Our target is a leucine-rich repeat protein from Rhabditida: MYSLEYLDLRNNAIETVESVYPLGSLPCLEALYLKGNPVRKVVEYRTRLLEAFGERNWEVRLDGKAPDDRERDTVRLRLALRRAREEKEEKERKRREKIEEKIRRCY

Our starting binder is a nanobody, numbered sequentially rather than by an antibody scheme: QVQLQESGGGLVQAGGSLRLSCAVSGSLSNILLMDWYRQAPGKQRELVASLVNGVITEYADSVKGRFTITRDNAKNTVYLQMNSLKPEDTAVYYCHALKLESPGSSRGKVYWGQGTQVTVSS

The site lies along a target helix. Leu77, Ala80, Leu81 and Ala84 form a nonpolar patch, flanked by charged Asp73, Arg76, Arg83 and Glu87. The nanobody meets it with all three binding loops, CDR1 to CDR3. Every structure and binding outcome here is computed, and none has been measured.

## Variant 1

We begin with Leu32His and Leu33Gln in CDR1, and Ser50Glu and Ile56Trp in CDR2. Under these edits, predicted binding is worse.

The two leucines originally share the target's Ala80, while Ser50 hydrogen-bonds to its Arg76 and Ile56 rests against its Arg83 and Glu87. The variant cannot be placed reliably. Making both leucines polar may weaken the nonpolar contact, but we cannot single out an edit.

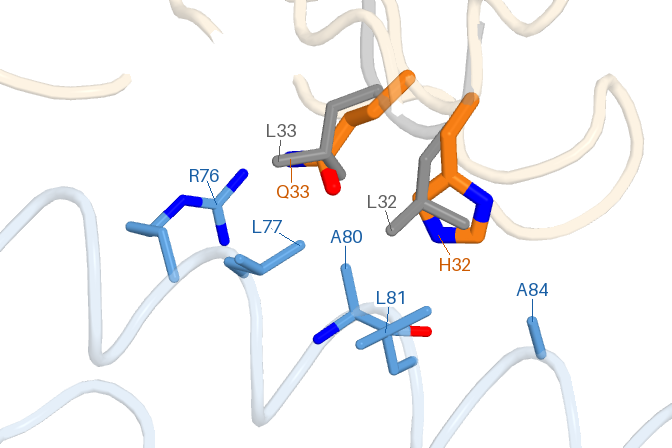
Leu32His and Leu33Gln are laid onto the earlier pose near target Arg76, Ala80 and Leu81, with old side chains gray, new ones orange and target residues blue. Each close-up shows one of several predicted models, with close polar atoms joined by dashes; the text follows the consensus of the predictions, so the two can differ.

## Variant 2

Next come Leu33Arg, Ile56Gln, Glu58Asp and Gly108Ser. Our calculations indicate that they disfavor complex formation.

No dependable arrangement emerges, so we reason from the old contacts. Arginine at 33 would bring positive charge beside the target's Arg76. Aspartate at 58 keeps glutamate's charge but has less reach for the salt bridge to target Arg83. We leave these edits behind.

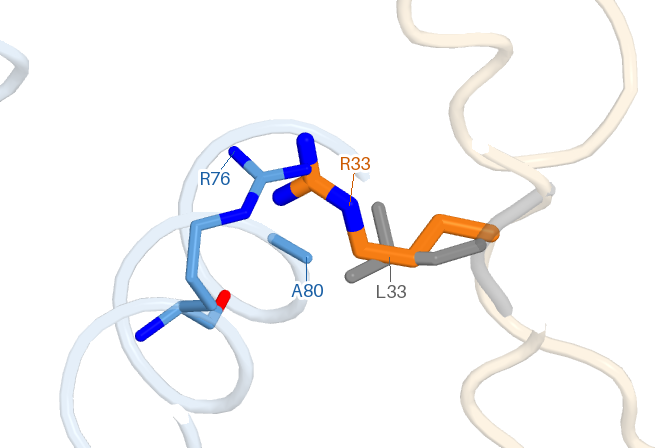
Leu33Arg is laid onto the earlier pose beside target Arg76 and Ala80.

## Variant 3

In CDR3, Gly108Ala and Val110Arg give a predicted loss of affinity.

Gly108 only grazes the target's Leu77, and Val110 lies against its Asp73. An arginine near that aspartate sounds attractive, yet the variant finds no convincing placement. The old contacts do not explain why.

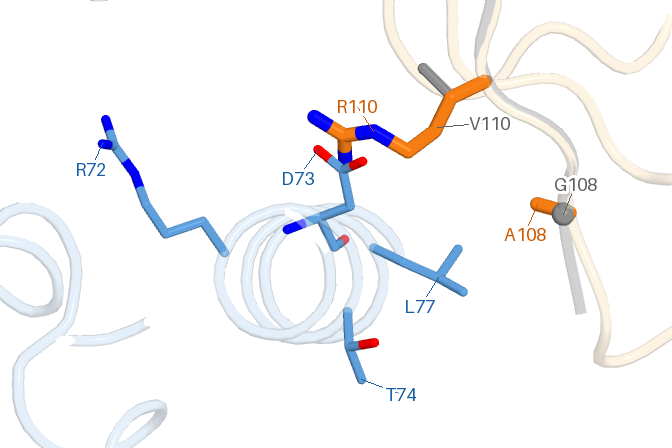
Val110Arg and Gly108Ala are laid onto the earlier pose near target Asp73, Thr74 and Leu77.

## Variant 4

With Leu33Ala, Asp35Glu, Val52Phe and Leu100Val, the nanobody is expected to bind more loosely.

Its position becomes uncertain. Shortening the leucines could remove contact with the target's Ala80 and Leu81, while phenylalanine may crowd the spot where Val52 meets that alanine. Lengthening Asp35 could also disturb its salt bridge to target Arg76.

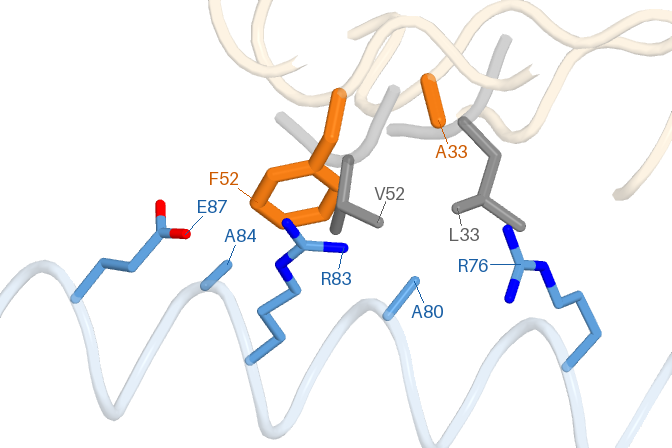
Val52Phe and Leu33Ala appear with target Arg76, Ala80 and Ala84.

## Variant 5

Against the best design so far, still our starting one, Ser50Asp, Val52Ile, Glu58Gly and Leu98Gly likely lose on binding.

We get no trustworthy complex, but the glycines necessarily remove two interacting side chains: Glu58, paired with the target's Arg83, and Leu98, resting on its Leu77. Those deletions could outweigh anything the other edits offer.

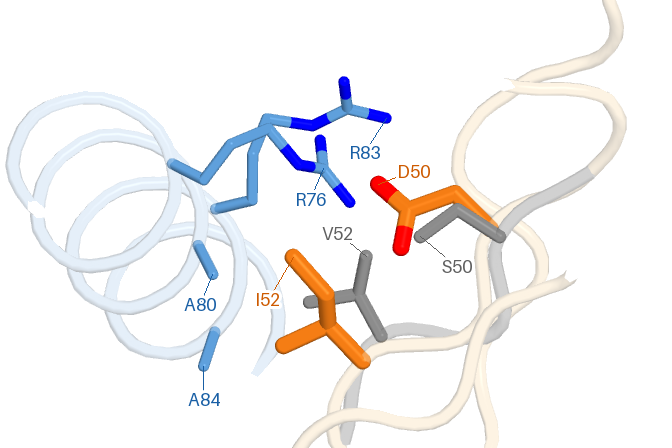
Val52Ile and Ser50Asp are laid onto the earlier pose near target Arg76, Ala80 and Arg83.

## Variant 6

Back in CDR1, Leu32Val and Leu33Phe leave predicted binding about the same.

Position 32 moves from the target's Ala80 and Leu81 to its Leu77. Phe33 keeps leucine's contacts with target Arg76 and Ala80 and adds Leu77. The binder's His96 gains a hydrogen bond to target Asp73, but Val52 and Ile56 lose contacts farther along the helix. These nonpolar replacements seem to trade one set of contacts for another, so we keep the starting design.

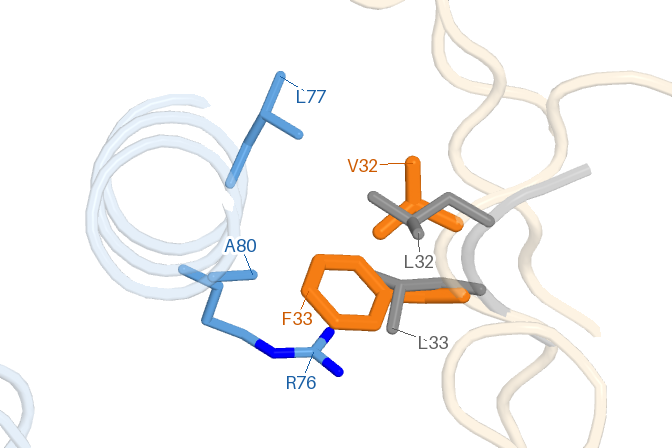
Leu33Phe and Leu32Val appear with target Arg76, Leu77 and Ala80, the old binder laid onto the new pose.

## Variant 7

For Val52Thr, Glu58Trp, Leu100Ser and Val110Thr, the calculations point to less favorable complex formation.

Three nonpolar side chains, which touch the target's Ala80, Leu81 and Asp73, become polar. Tryptophan also cannot replace the salt bridge from Glu58 to target Arg83. Either kind of change could explain why no clear binding mode appears.

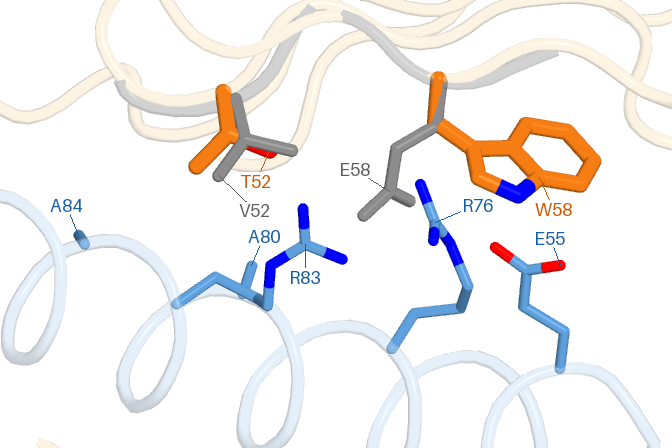
Glu58Trp and Val52Thr are laid onto the earlier pose near target Glu55, Ala80 and Arg83.

## Variant 8

Now take Leu32Ile, Ser50Asn, Glu58Gln and Leu98Ile. Predicted affinity falls.

These edits look conservative, yet the docking is unreliable. Isoleucine branches nearer the backbone than leucine and may fit the target's nonpolar patch differently. Asparagine alters the reach toward target Arg76, and glutamine removes the charge facing target Arg83.

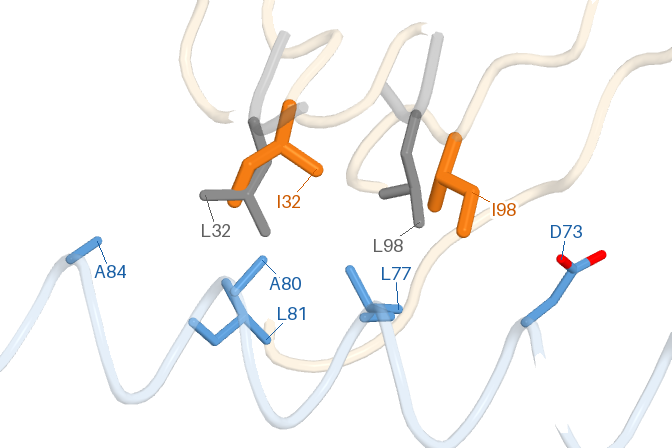
Leu32Ile and Leu98Ile appear with target Leu77, Ala80 and Leu81.

## Variant 9

With Ser50Glu and Val55Ala in CDR2, we expect looser binding.

Ser50 hydrogen-bonds to the target's Arg76, whereas Val55 only brushes its Glu87. The variant has no well-defined placement. Every variant replacing Ser50 with a longer or acidic side chain has lost ground, suggesting limited room here, though none changes it alone.

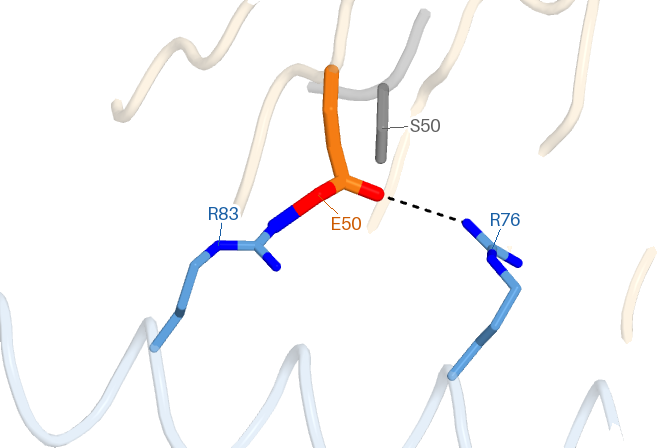
Ser50Glu appears with target Arg76 and Arg83.

## Variant 10

Ser105Arg and Ser106Leu, in CDR3, likely tie with the best design so far on binding.

Both serines originally skim the target's Leu81. The nanobody now adopts a different pose, with Leu106 against target Leu4 and Tyr6 and a backbone hydrogen bond to target Asp8. Arg105 just reaches that tyrosine. This alternative offers no predicted advantage, and we do not keep it.

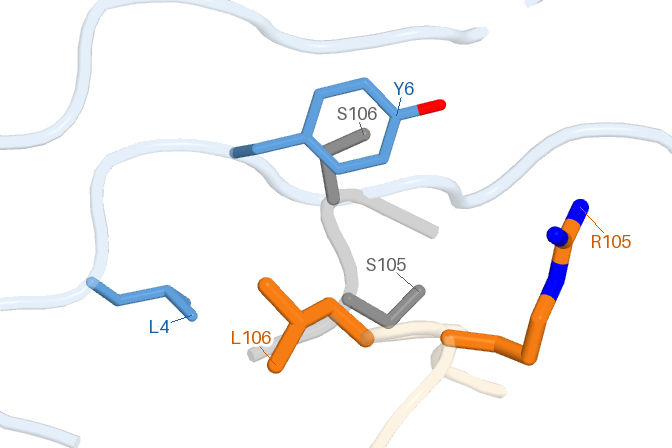
Ser106Leu and Ser105Arg appear with target Leu4 and Tyr6, the old binder laid onto the new pose.

## Variant 11

In the same loop we try Ser106Gly and Arg107Gly. Under these edits, predicted binding is far better.

The old residues make only glancing contact with the target's Leu77, and the glycines make equally light contact with its Glu44. The pose changes, however: the binder's Leu33 now meets target Asp73 and Leu77, and Val110 meets target Arg70.

The glycines' own contacts hardly explain the gain. Perhaps their flexibility lets CDR3 settle differently, or removing a positive charge helps beside an arginine-rich helix. This becomes the best design so far.

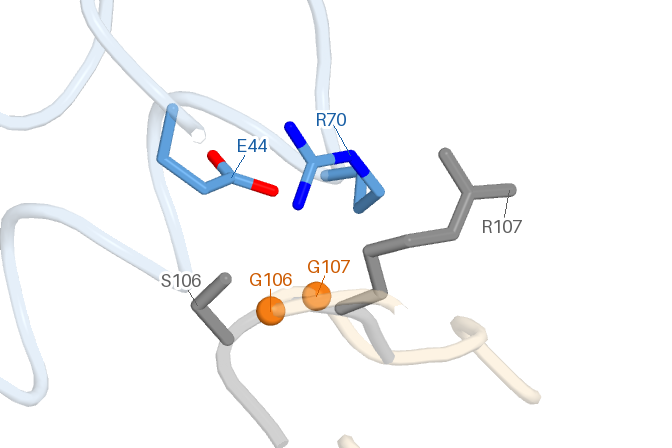
Ser106Gly and Arg107Gly appear with target Glu44 and Arg70, the old binder laid onto the new pose.

## Variant 12

On that new background, we make Leu33Ser, Leu98Phe, Gly106Ile and Gly107Asp. Our calculations indicate that they disfavor complex formation.

Phe98 extends leucine's contact with target Asp73 to Arg70 and Leu77, and Ile106 leans on target Glu44. But Ser33 loses contact with target Asp73, and Asp107 brings negative charge close to that glutamate. Repulsion and lost flexibility may outweigh the added contacts, so the glycines stay.

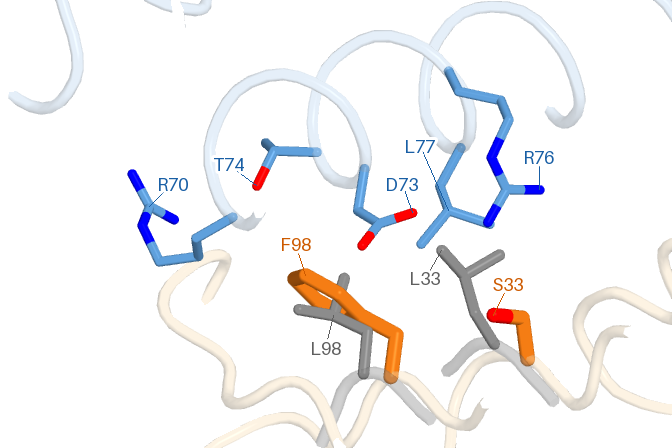
Leu98Phe and Leu33Ser appear with target Arg70, Asp73 and Leu77.

## Variant 13

Val52Phe, Ile56Met, Gly106Gln and Gly107Pro bring a large predicted loss of affinity.

No reliable complex forms in the model. Val52 and Ile56 had rested on the target's Ala80 and Ala84, where a bulky ring may fit poorly. Both glycines near target Glu44 also disappear, and proline sharply restricts the shapes a loop can take.

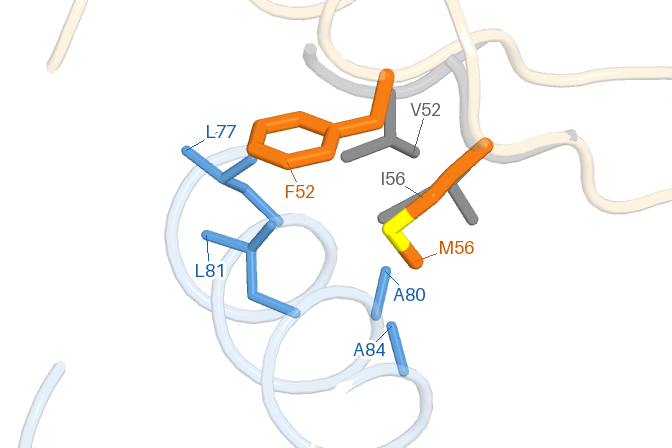
Ile56Met and Val52Phe are laid onto the earlier pose near target Ala80, Leu81 and Ala84.

## Variant 14

With His96Met, Leu98Gln, Gly107Leu and Gly108Asp, all in CDR3, the nanobody is expected to bind much more loosely.

Methionine cannot reproduce His96's hydrogen bond to the target's Asp73, and Leu98, which lies against that aspartate, turns polar. Two glycines also acquire side chains near an acidic stretch of the target. The placement is too uncertain to separate these possible costs.

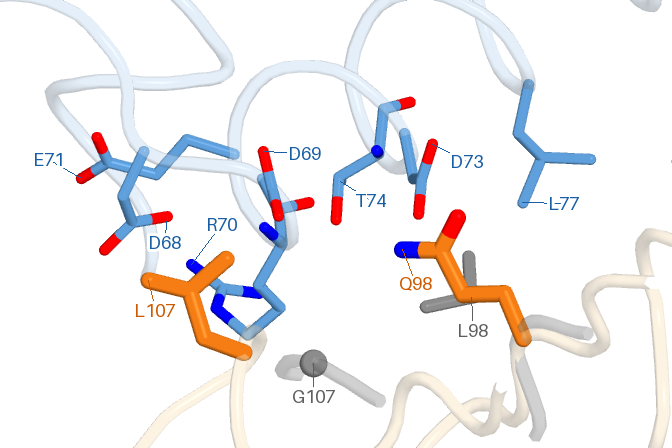
Leu98Gln and Gly107Leu are laid onto the earlier pose near target Arg70, Asp73 and Thr74.

## Variant 15

Against the best design so far, Leu32Asp, Ile56Thr, Gly108Ala and Val110Arg likely win on binding.

The pose shifts. Position 110 trades contact with the target's Arg70 for a salt bridge to its Asp73. Where Gly108 only grazed target Arg70, Ala108 nestles against Asp73 and Thr74, and its backbone hydrogen-bonds to Arg70 and Thr74. Asp32 and Thr56 retain contact with target Leu77 and Ala84, respectively, while the binder's Leu98 and Leu100 both reach Leu77.

Notice that the same CDR3 pair lost ground in variant 3. The glycines at 106 and 107 may now let it fit, although the other two edits could also matter. We carry all four forward.

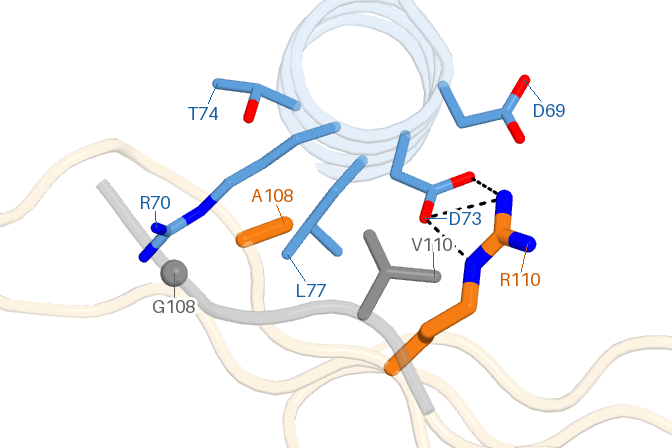
Gly108Ala and Val110Arg appear with target Arg70, Asp73 and Thr74.

## Variant 16

Under Asp35Tyr, Gly104His, Gly107Asp and Ala108Ile, predicted binding is far worse.

Tyrosine removes Asp35's salt bridge to the target's Arg76. The other edits add bulk where CDR3 approaches closely, including Gly104, whose backbone bonds to target Glu44, and Ala108, beside target Thr74. Crowding and a lost charge pair are plausible causes, but there is no credible new structure to check.

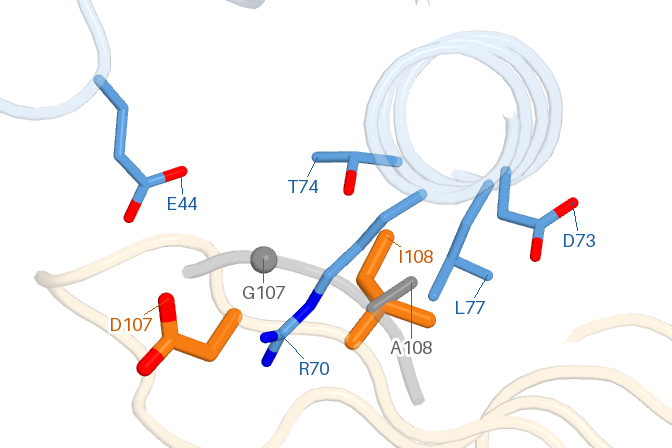
Ala108Ile and Gly107Asp are laid onto the earlier pose near target Glu44, Arg70 and Thr74.

## Variant 17

We combine Ser50Thr and Thr57Asp in CDR2 with Ser102Gly and Pro103Glu in CDR3. The calculations indicate that they favor complex formation.

Thr50 preserves serine's hydrogen bond to the target's Arg76. Position 57 has no lasting target contact before or after, and 102 and 103 lose their faint touches on target Glu44.

The larger changes occur around them. The binder's Leu100 gains contact with target Arg78. Backbone hydrogen bonds from binder residues 104 to 106 to target Glu44 and Arg70 give way to bonds from Gly106 to Arg78 and Gly107 to Glu44. Replacing proline and adding glycine may let the loop reseat, though no edit is isolated. We keep all four.

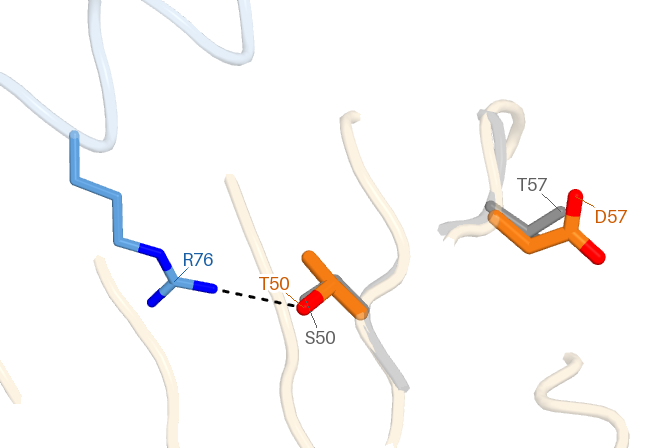
Ser50Thr and Thr57Asp appear with target Arg76.

## The resulting design

The best design overall combines the edits of variants 11, 15 and 17: QVQLQESGGGLVQAGGSLRLSCAVSGSLSNIDLMDWYRQAPGKQRELVATLVNGVTDEYADSVKGRFTITRDNAKNTVYLQMNSLKPEDTAVYYCHALKLEGEGSGGAKRYWGQGTQVTVSS

Its predicted binding is far better than that of the starting nanobody, with moderate confidence in the modelled interface.

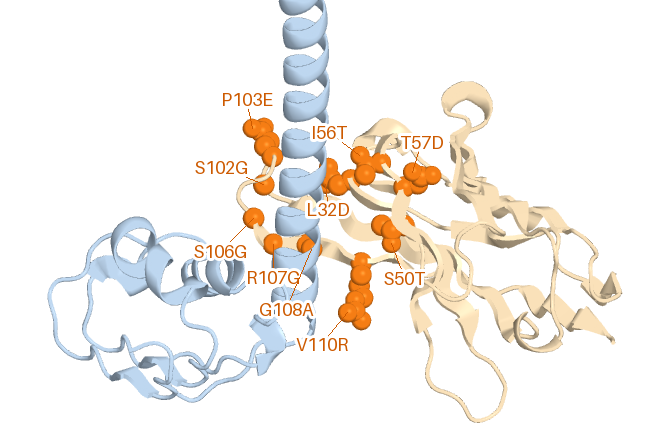
The final complex shows the target in pale blue and the binder in pale orange, with side chains that differ from the start as orange spheres.

So what does this target want? The predictions favor nonpolar side chains over its helix: binder leucines 33, 98 and 100 around target Leu77, and compact Val52 against target Ala80, Leu81 and Ala84. Around that core they favor matched charges, pairing binder Asp35, Glu58 and Arg110 with target Arg76, Arg83 and Asp73, respectively. A small hydroxyl side chain at binder position 50 also serves target Arg76.

In CDR3, the best supported preference is the glycine pair at 106 and 107, whose backbone ends up bonding to target Arg78 and Glu44. Alanine at 108 and arginine at 110 are favored only in designs that have this pair.

Since edits came in groups, the warnings are inferences. The predictions argue against bulk at 52, 107 and 108, negative charge near target Glu44, and giving up the salt bridges or the central nonpolar contacts.